Engineer: The target is an SSI family serine proteinase inhibitor from Streptomyces.

Target sequence: MSIRYARAARSVPFLATTAAALAISMATPAMAAAPPGPSADLGILVFHGDDIRQYGLECAPDGGSHPDAGTACDQLRKVDGNLLTLRPGSHPACQKPETDPVDVEIMGRWNGMITVFNERYPNPKCAEVSAGLVVPVH

Starting nanobody sequence: QVQLQESGGGLVQPGGSLRLSCAASGTIFSLLPMGWYRQAPGKERELVASITSEGRTRYAESVEGRFTISRDNVKNTLYLQMNSLKPEDTAMYYCRDLFFGSWGQGTQVTVSS

Predicted starting complex, target first:
Amino acid sequence: MSIRYARAARSVPFLATTAAALAISMATPAMAAAPPGPSADLGILVFHGDDIRQYGLECAPDGGSHPDAGTACDQLRKVDGNLLTLRPGSHPACQKPETDPVDVEIMGRWNGMITVFNERYPNPKCAEVSAGLVVPVH
Amino acid sequence: QVQLQESGGGLVQPGGSLRLSCAASGTIFSLLPMGWYRQAPGKERELVASITSEGRTRYAESVEGRFTISRDNVKNTLYLQMNSLKPEDTAMYYCRDLFFGSWGQGTQVTVSS
């Protein structure tokens, strides 16, 4: 009672030492890559009646306390951070008397550049149609 | 970030006036929207007045016509002129940087009846 299986160990020692890899691995600590696209860090203030609402908007990566940073950042990327595109236009809501004004103030950085915006809208509907993708208006 | 210091509070008779000041340092004051808040004993802190970086003002209904918020961007100072003071205006008054959310330590206003 003894069955001996002699298995020839065909071990190919794939212990090819990569000493060059050790030298490369000491070259630098990995730095975080810059996020893709223009970065932004914007503060948004909305003044309406006795209420002041504040939002932080970050882009690349999209985030902050803004309720829909992805949509806001996509809109800003389309205009390369040109906040003048948020001004009242020809929409009928913006042609009404200033009876329920909304003030909006934006400040921060877009692509490293200081960016500011200050506008008064005659009513919340005008603010919504002009800037609502970027500025949360209630 | 921004440091805020209020002054100008005190004891005043009903119908009197006070001018509060808030000195700002540590950032570019002219870019900051600013506000005055007050807190009476046992009440929540409430907005009294606000001013945008471009000088647009808003007031709580209870103080409109009596209080005036203003700013001096050369002196980096926020003001609250309070006229026709009433006992219900008695509170600790705070200035606030509305952009970064910094508060001053407050100045007491007491209107004795």

Analyst: All structures and outcomes here are computed predictions, not measurements, and real binding may differ.

Engineer: Numbering each chain sequentially, the binder's R56 in CDR2 hydrogen-bonds to target N118 and rests against the like-charged target R120. Would R56K be expected to raise or lower binding relative to the starting design, our baseline?

Analyst: Lower it, most likely. Lysine still meets R120 but loses the bond to N118. It keeps the charge repulsion, probably with less to offset it.

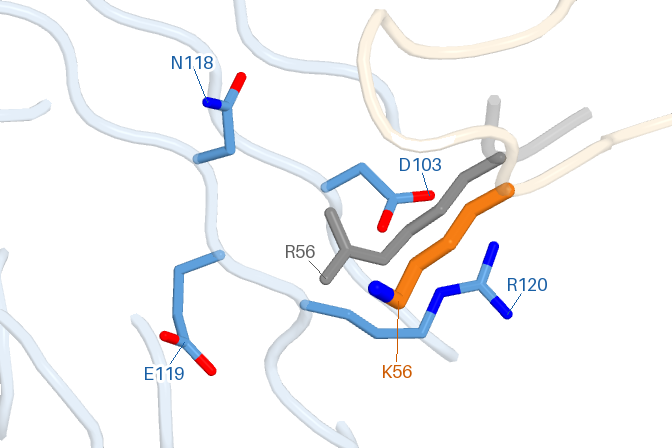
R56K beside target N118 and R120, with the old side chain gray, the new one orange and target residues blue. In every panel, a dashed line is a polar contact in that particular model; some don't hold up in repeat predictions, and the text doesn't count them.

Engineer: The binder's S53, also in CDR2, hydrogen-bonds to target E105 through both backbone and side chain. What does S53L do to affinity?

Analyst: It sharply lowers predicted affinity, and no reliable bound arrangement emerges. Leucine has no hydroxyl to offer E105, and its bulk may fit poorly.

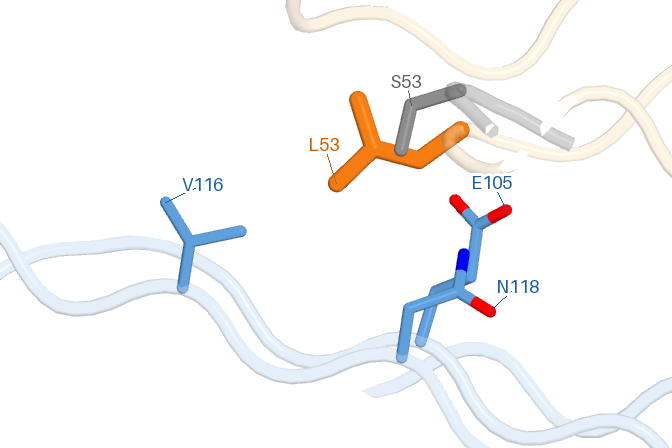
S53L with target E105, V116 and N118.

Engineer: Binder S50 in CDR2 lies against target F47. Imagine the baseline with only S50K changed. How would it compare?

Analyst: Its expected affinity is far lower. The binder cannot be placed with confidence, so I can only infer that this spot has little room for a long side chain.

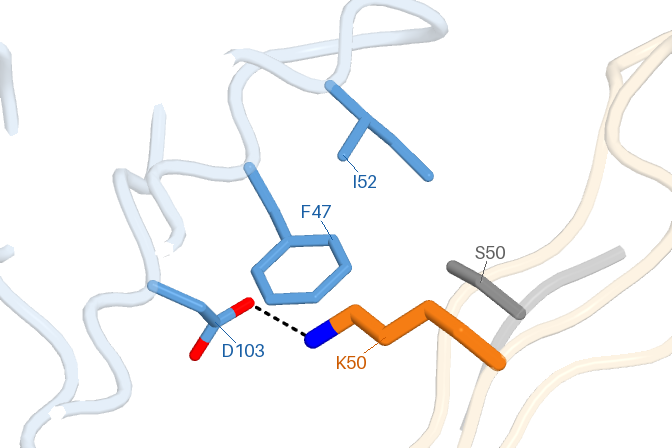
S50K with target F47, I52 and D103.

Engineer: Back at binder S53 and its bonds to target E105, is the S53G variant stronger or weaker than the baseline?

Analyst: Weaker, by prediction. The backbone bond survives, but the side-chain bond goes, as does the bond from binder R56 to target N118. Smallness alone seems insufficient without the hydroxyl.

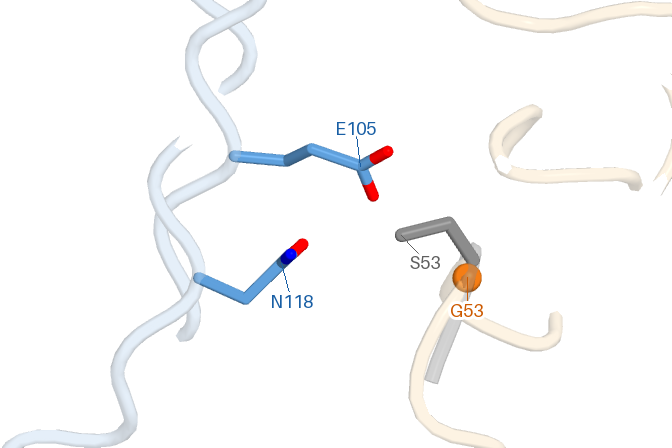
S53G with target E105 and N118.

Engineer: In CDR1, binder L31 sits against target M107. Does L31I reduce affinity?

Analyst: No, predicted affinity stays about the same. Isoleucine keeps the M107 contact, and binder T52 picks up target E105. The two hydrophobic shapes appear interchangeable here, and the baseline keeps leucine.

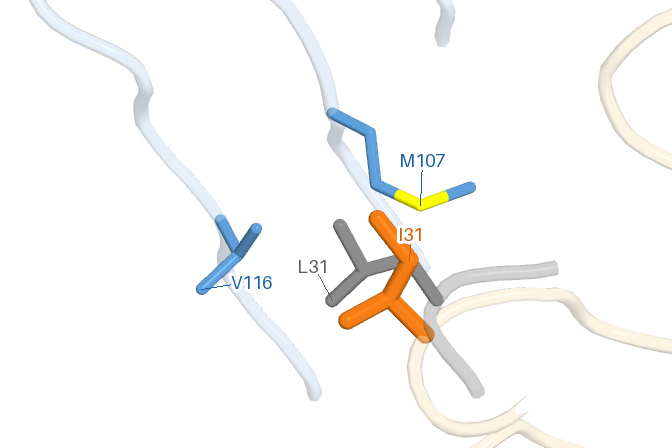
L31I with target M107 and V116.

Engineer: Binder T52 in CDR2 leans on target F47. Should T52S raise or lower binding?

Analyst: The prediction is that it lowers it. Serine leaves F47 and only grazes target E105 and N118. Losing threonine's methyl probably costs packing, which a new hydrogen bond from binder R96 to target Q54 does not repay.

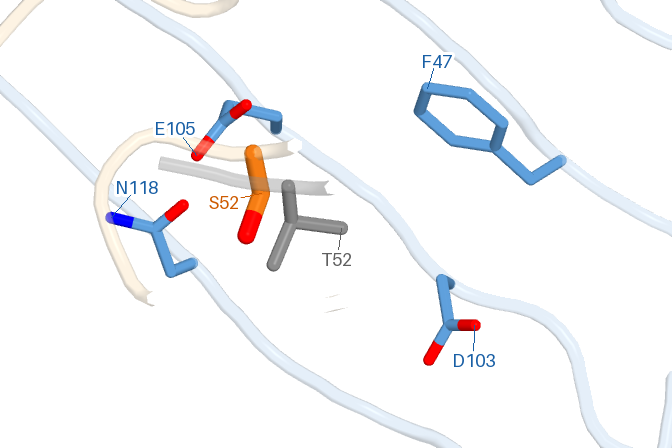
T52S with target F47, E105 and N118.

Engineer: What does L31F do, putting a ring where the binder's leucine meets target M107?

Analyst: Nothing meaningful; modelled affinity holds steady, so leucine stays. The ring only brushes target E105 and M107. Binder T52 gains contact with E105, while binder R56 loses its bond to target N118. Position 31 seems tolerant, and that bond is apparently not always decisive.

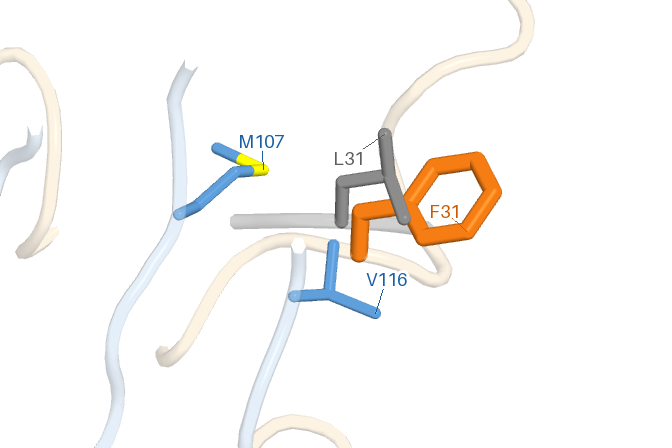
L31F with target M107 and V116.

Engineer: Suppose the only edit is T52V, replacing the binder's threonine against target F47 with a similar shape. How would affinity compare?

Analyst: It is predicted to fall below the baseline's. Valine keeps F47 and adds target E105, so the contacts don't explain the drop. Perhaps it gives up the hydroxyl without gaining enough reach to compensate.

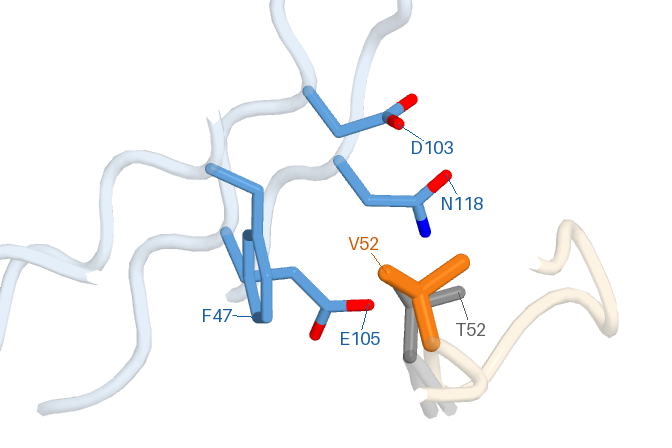
T52V with target F47, D103 and E105.

Engineer: In CDR3, binder F99 covers target G43, L45 and M107, and its backbone hydrogen-bonds to target Q54. Is F99Q a stronger or weaker binder?

Analyst: Weaker, as modelled. Glutamine retains the backbone bond and M107 but loses G43 and L45. A flexible polar side chain probably covers this nonpolar patch less well than a flat ring.

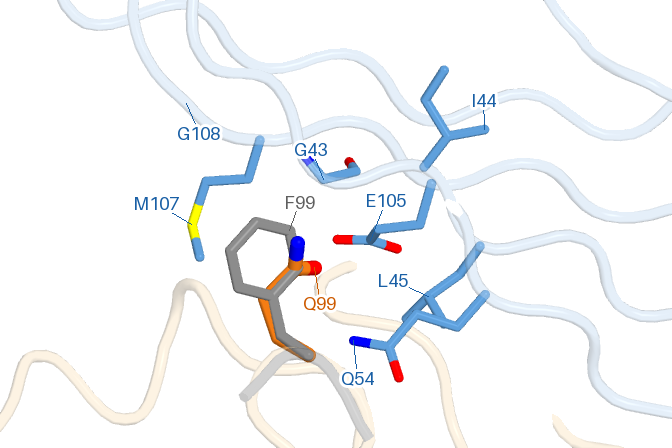
F99Q with target G43, L45, Q54 and M107.

Engineer: Its CDR3 neighbour, L98, touches target F47 and I52. Does L98I reduce affinity?

Analyst: No, it raises predicted affinity, and L98I joins the baseline. Isoleucine keeps I52 and, in this structure, trades F47 for target L45. Branching closer to the backbone may suit the shape of these hydrophobic strand residues.

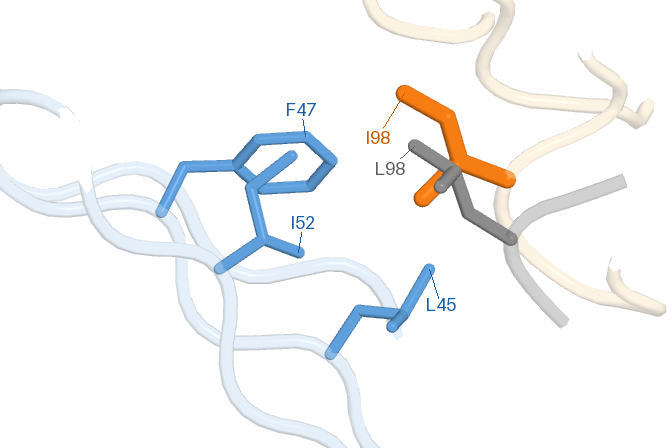
L98I with target L45, F47 and I52.

Engineer: Binder F99 still covers target G43, L45 and M107 and bonds to Q54. Against the new baseline, would F99S raise or lower binding?

Analyst: It is expected to lower it greatly, and the complex has no dependable geometry. A small polar serine presumably leaves the hydrophobic patch uncovered.

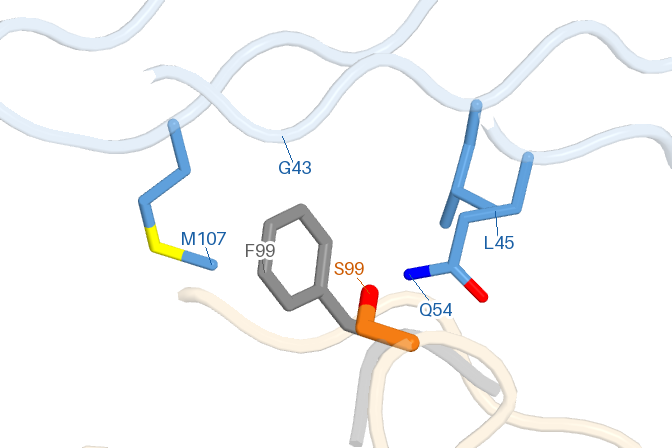
F99S, laid onto the earlier design's pose, with target G43, L45, Q54 and M107.

Engineer: In this baseline, binder T52 rests on target D103. What does T52M do to affinity?

Analyst: It raises computed affinity, so T52M is carried forward with L98I. Methionine spans target F47, D103 and E105, although binder S53 and R56 lose hydrogen bonds they make to target N118 in the preceding baseline. Its length probably supplies packing that serine and valine cannot.

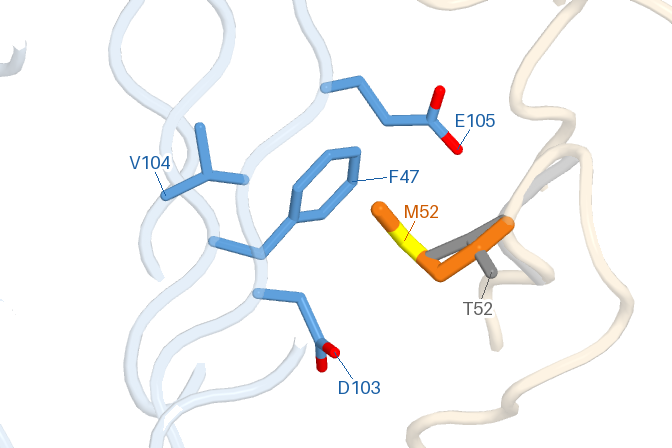
T52M with target F47, D103 and E105.

Engineer: Binder S53 retains its backbone and side-chain bonds to target E105. How would a version differing only by S53Y compare?

Analyst: Its predicted affinity is much lower. Tyrosine lies against target E105 and N118 but makes neither of serine's bonds. Binder M52 and R56 gain interactions with N118, while binder P33 loses target F47. Added bulk appears a poor substitute for hydrogen bonding to E105.

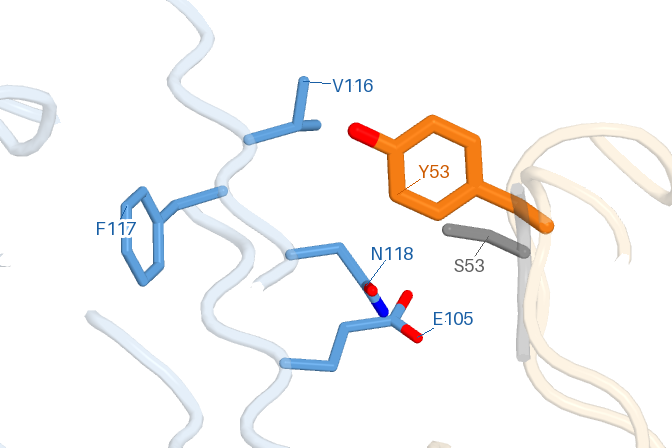
S53Y with target E105, V116 and N118.

Engineer: Binder S50 now only skims target F47. Is the S50Y variant stronger or weaker?

Analyst: Far weaker, in the prediction. Tyrosine contacts F47 and hydrogen-bonds to target D103, and binder M52 and R58 find new contacts. However, R58 loses target F47 and H48, and the binder's framework L47 loses target I52. As with lysine, size may be the trouble, here by displacing neighbouring contacts.

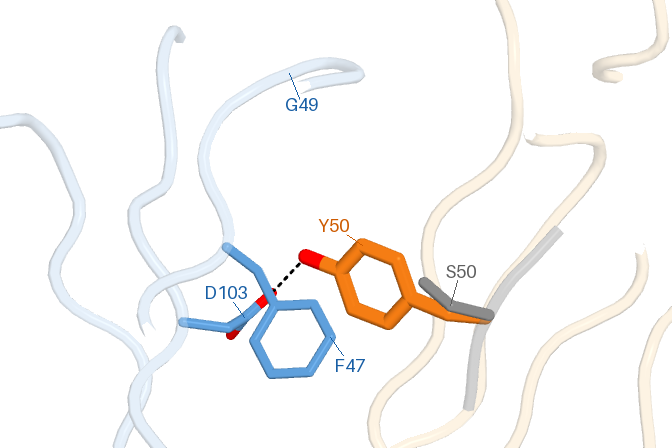
S50Y with target F47, G49 and D103.

Engineer: F99H keeps a ring where the binder's phenylalanine covers target G43, L45 and M107. Does it reduce affinity?

Analyst: Yes, the predicted loss is large. Histidine keeps G43, M107 and the backbone bond to target Q54 but misses L45, and binder P33 loses target F47. A smaller, more polar ring seems inadequate for this patch.

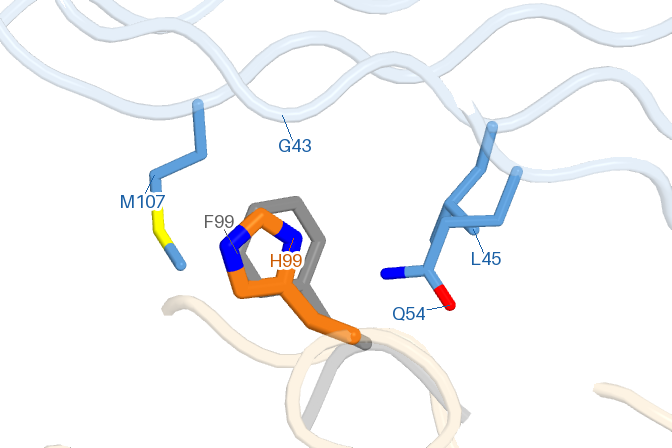
F99H with target G43, L45, Q54 and M107.

Engineer: Would F99T, replacing that same binder ring over target G43, L45 and M107, raise or lower binding?

Analyst: Lower it steeply, as computed, leaving the binder's placement uncertain. Threonine is probably too short and polar, consistent with the other replacements here.

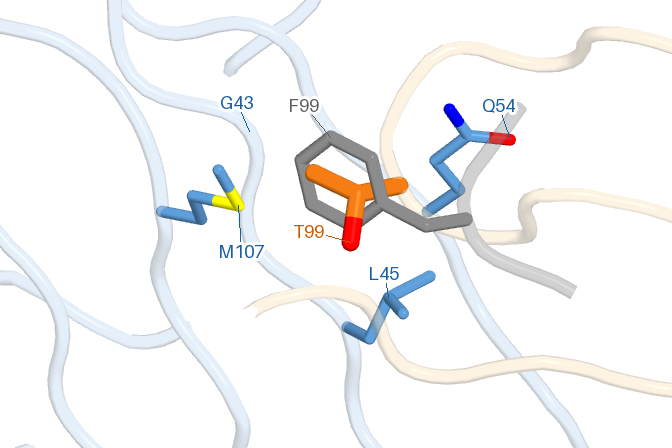
F99T with target G43, L45, Q54 and M107.

Engineer: Binder P33 in CDR1 nestles against target F47 and E105. What does P33A do to affinity?

Analyst: It lowers expected affinity by a wide margin. Alanine makes only glancing contact with target L45, F47 and E105. Binder M52 gains target N118, but binder T57 loses its backbone bond to target R120. Proline's ring likely provides both packing and loop rigidity.

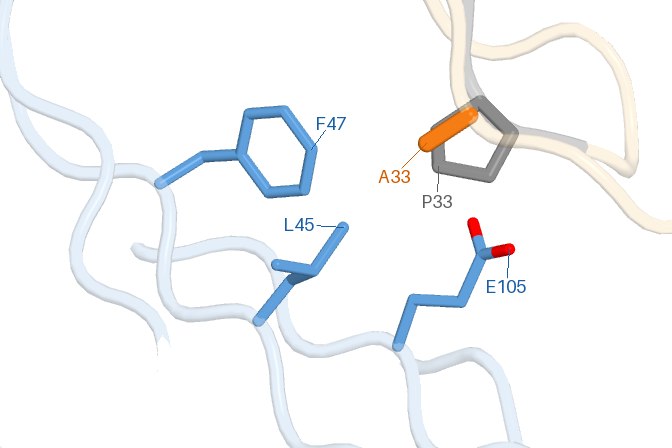
P33A with target L45, F47 and E105.

Engineer: Binder E54 in CDR2 touches target N118 and sits near target D103, which is also negative. With E54G as the only edit, how would affinity compare?

Analyst: It is predicted to be higher, and E54G enters the baseline. Glycine has only faint contact with target E105 and N118, so the gain probably comes from relieving charge repulsion, though added backbone freedom could contribute.

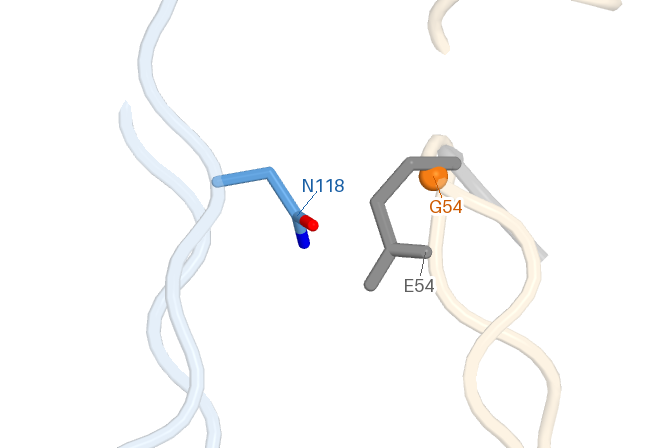
E54G with target N118.

Engineer: Which design is best overall?

Analyst: The one carrying T52M+E54G+L98I. It is predicted to bind far better than the start, with a confidently modelled interface.

Final sequence: QVQLQESGGGLVQPGGSLRLSCAASGTIFSLLPMGWYRQAPGKERELVASIMSGGRTRYAESVEGRFTISRDNVKNTLYLQMNSLKPEDTAMYYCRDIFFGSWGQGTQVTVSS

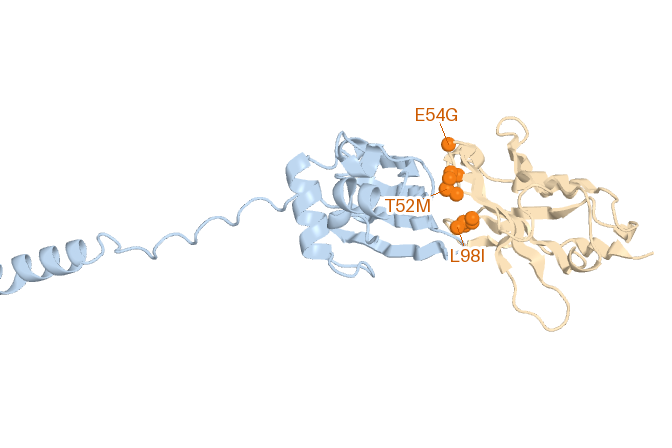
The whole final complex, with the target pale blue, the binder pale orange and the side chains that differ from the start as orange spheres.

Engineer: What does this target want from a binder?

Analyst: The predictions favor well-fitted nonpolar side chains over the strand surface formed by target G43, L45, F47, I52 and M107. On the binder, that means phenylalanine at 99, isoleucine at 98, proline at 33 and a long methionine at 52. Position 31 accepts leucine, isoleucine or phenylalanine about equally.

Beside that surface, they favor specific polar partners from CDR2: serine at 53 to hydrogen-bond with target E105, and arginine at 56, which in the final design bonds to target N118 and forms a salt bridge with target E119. Binder R58 forms a salt bridge with target D103, though no trial tests its importance.

They disfavor bulky residues at binder positions 50 and 53, loss of the hydroxyl at 53, polar replacements at 99, serine or valine at 52, and alanine at 33. At 54 they favor glycine over glutamate, which suggests keeping negative charge away from target D103.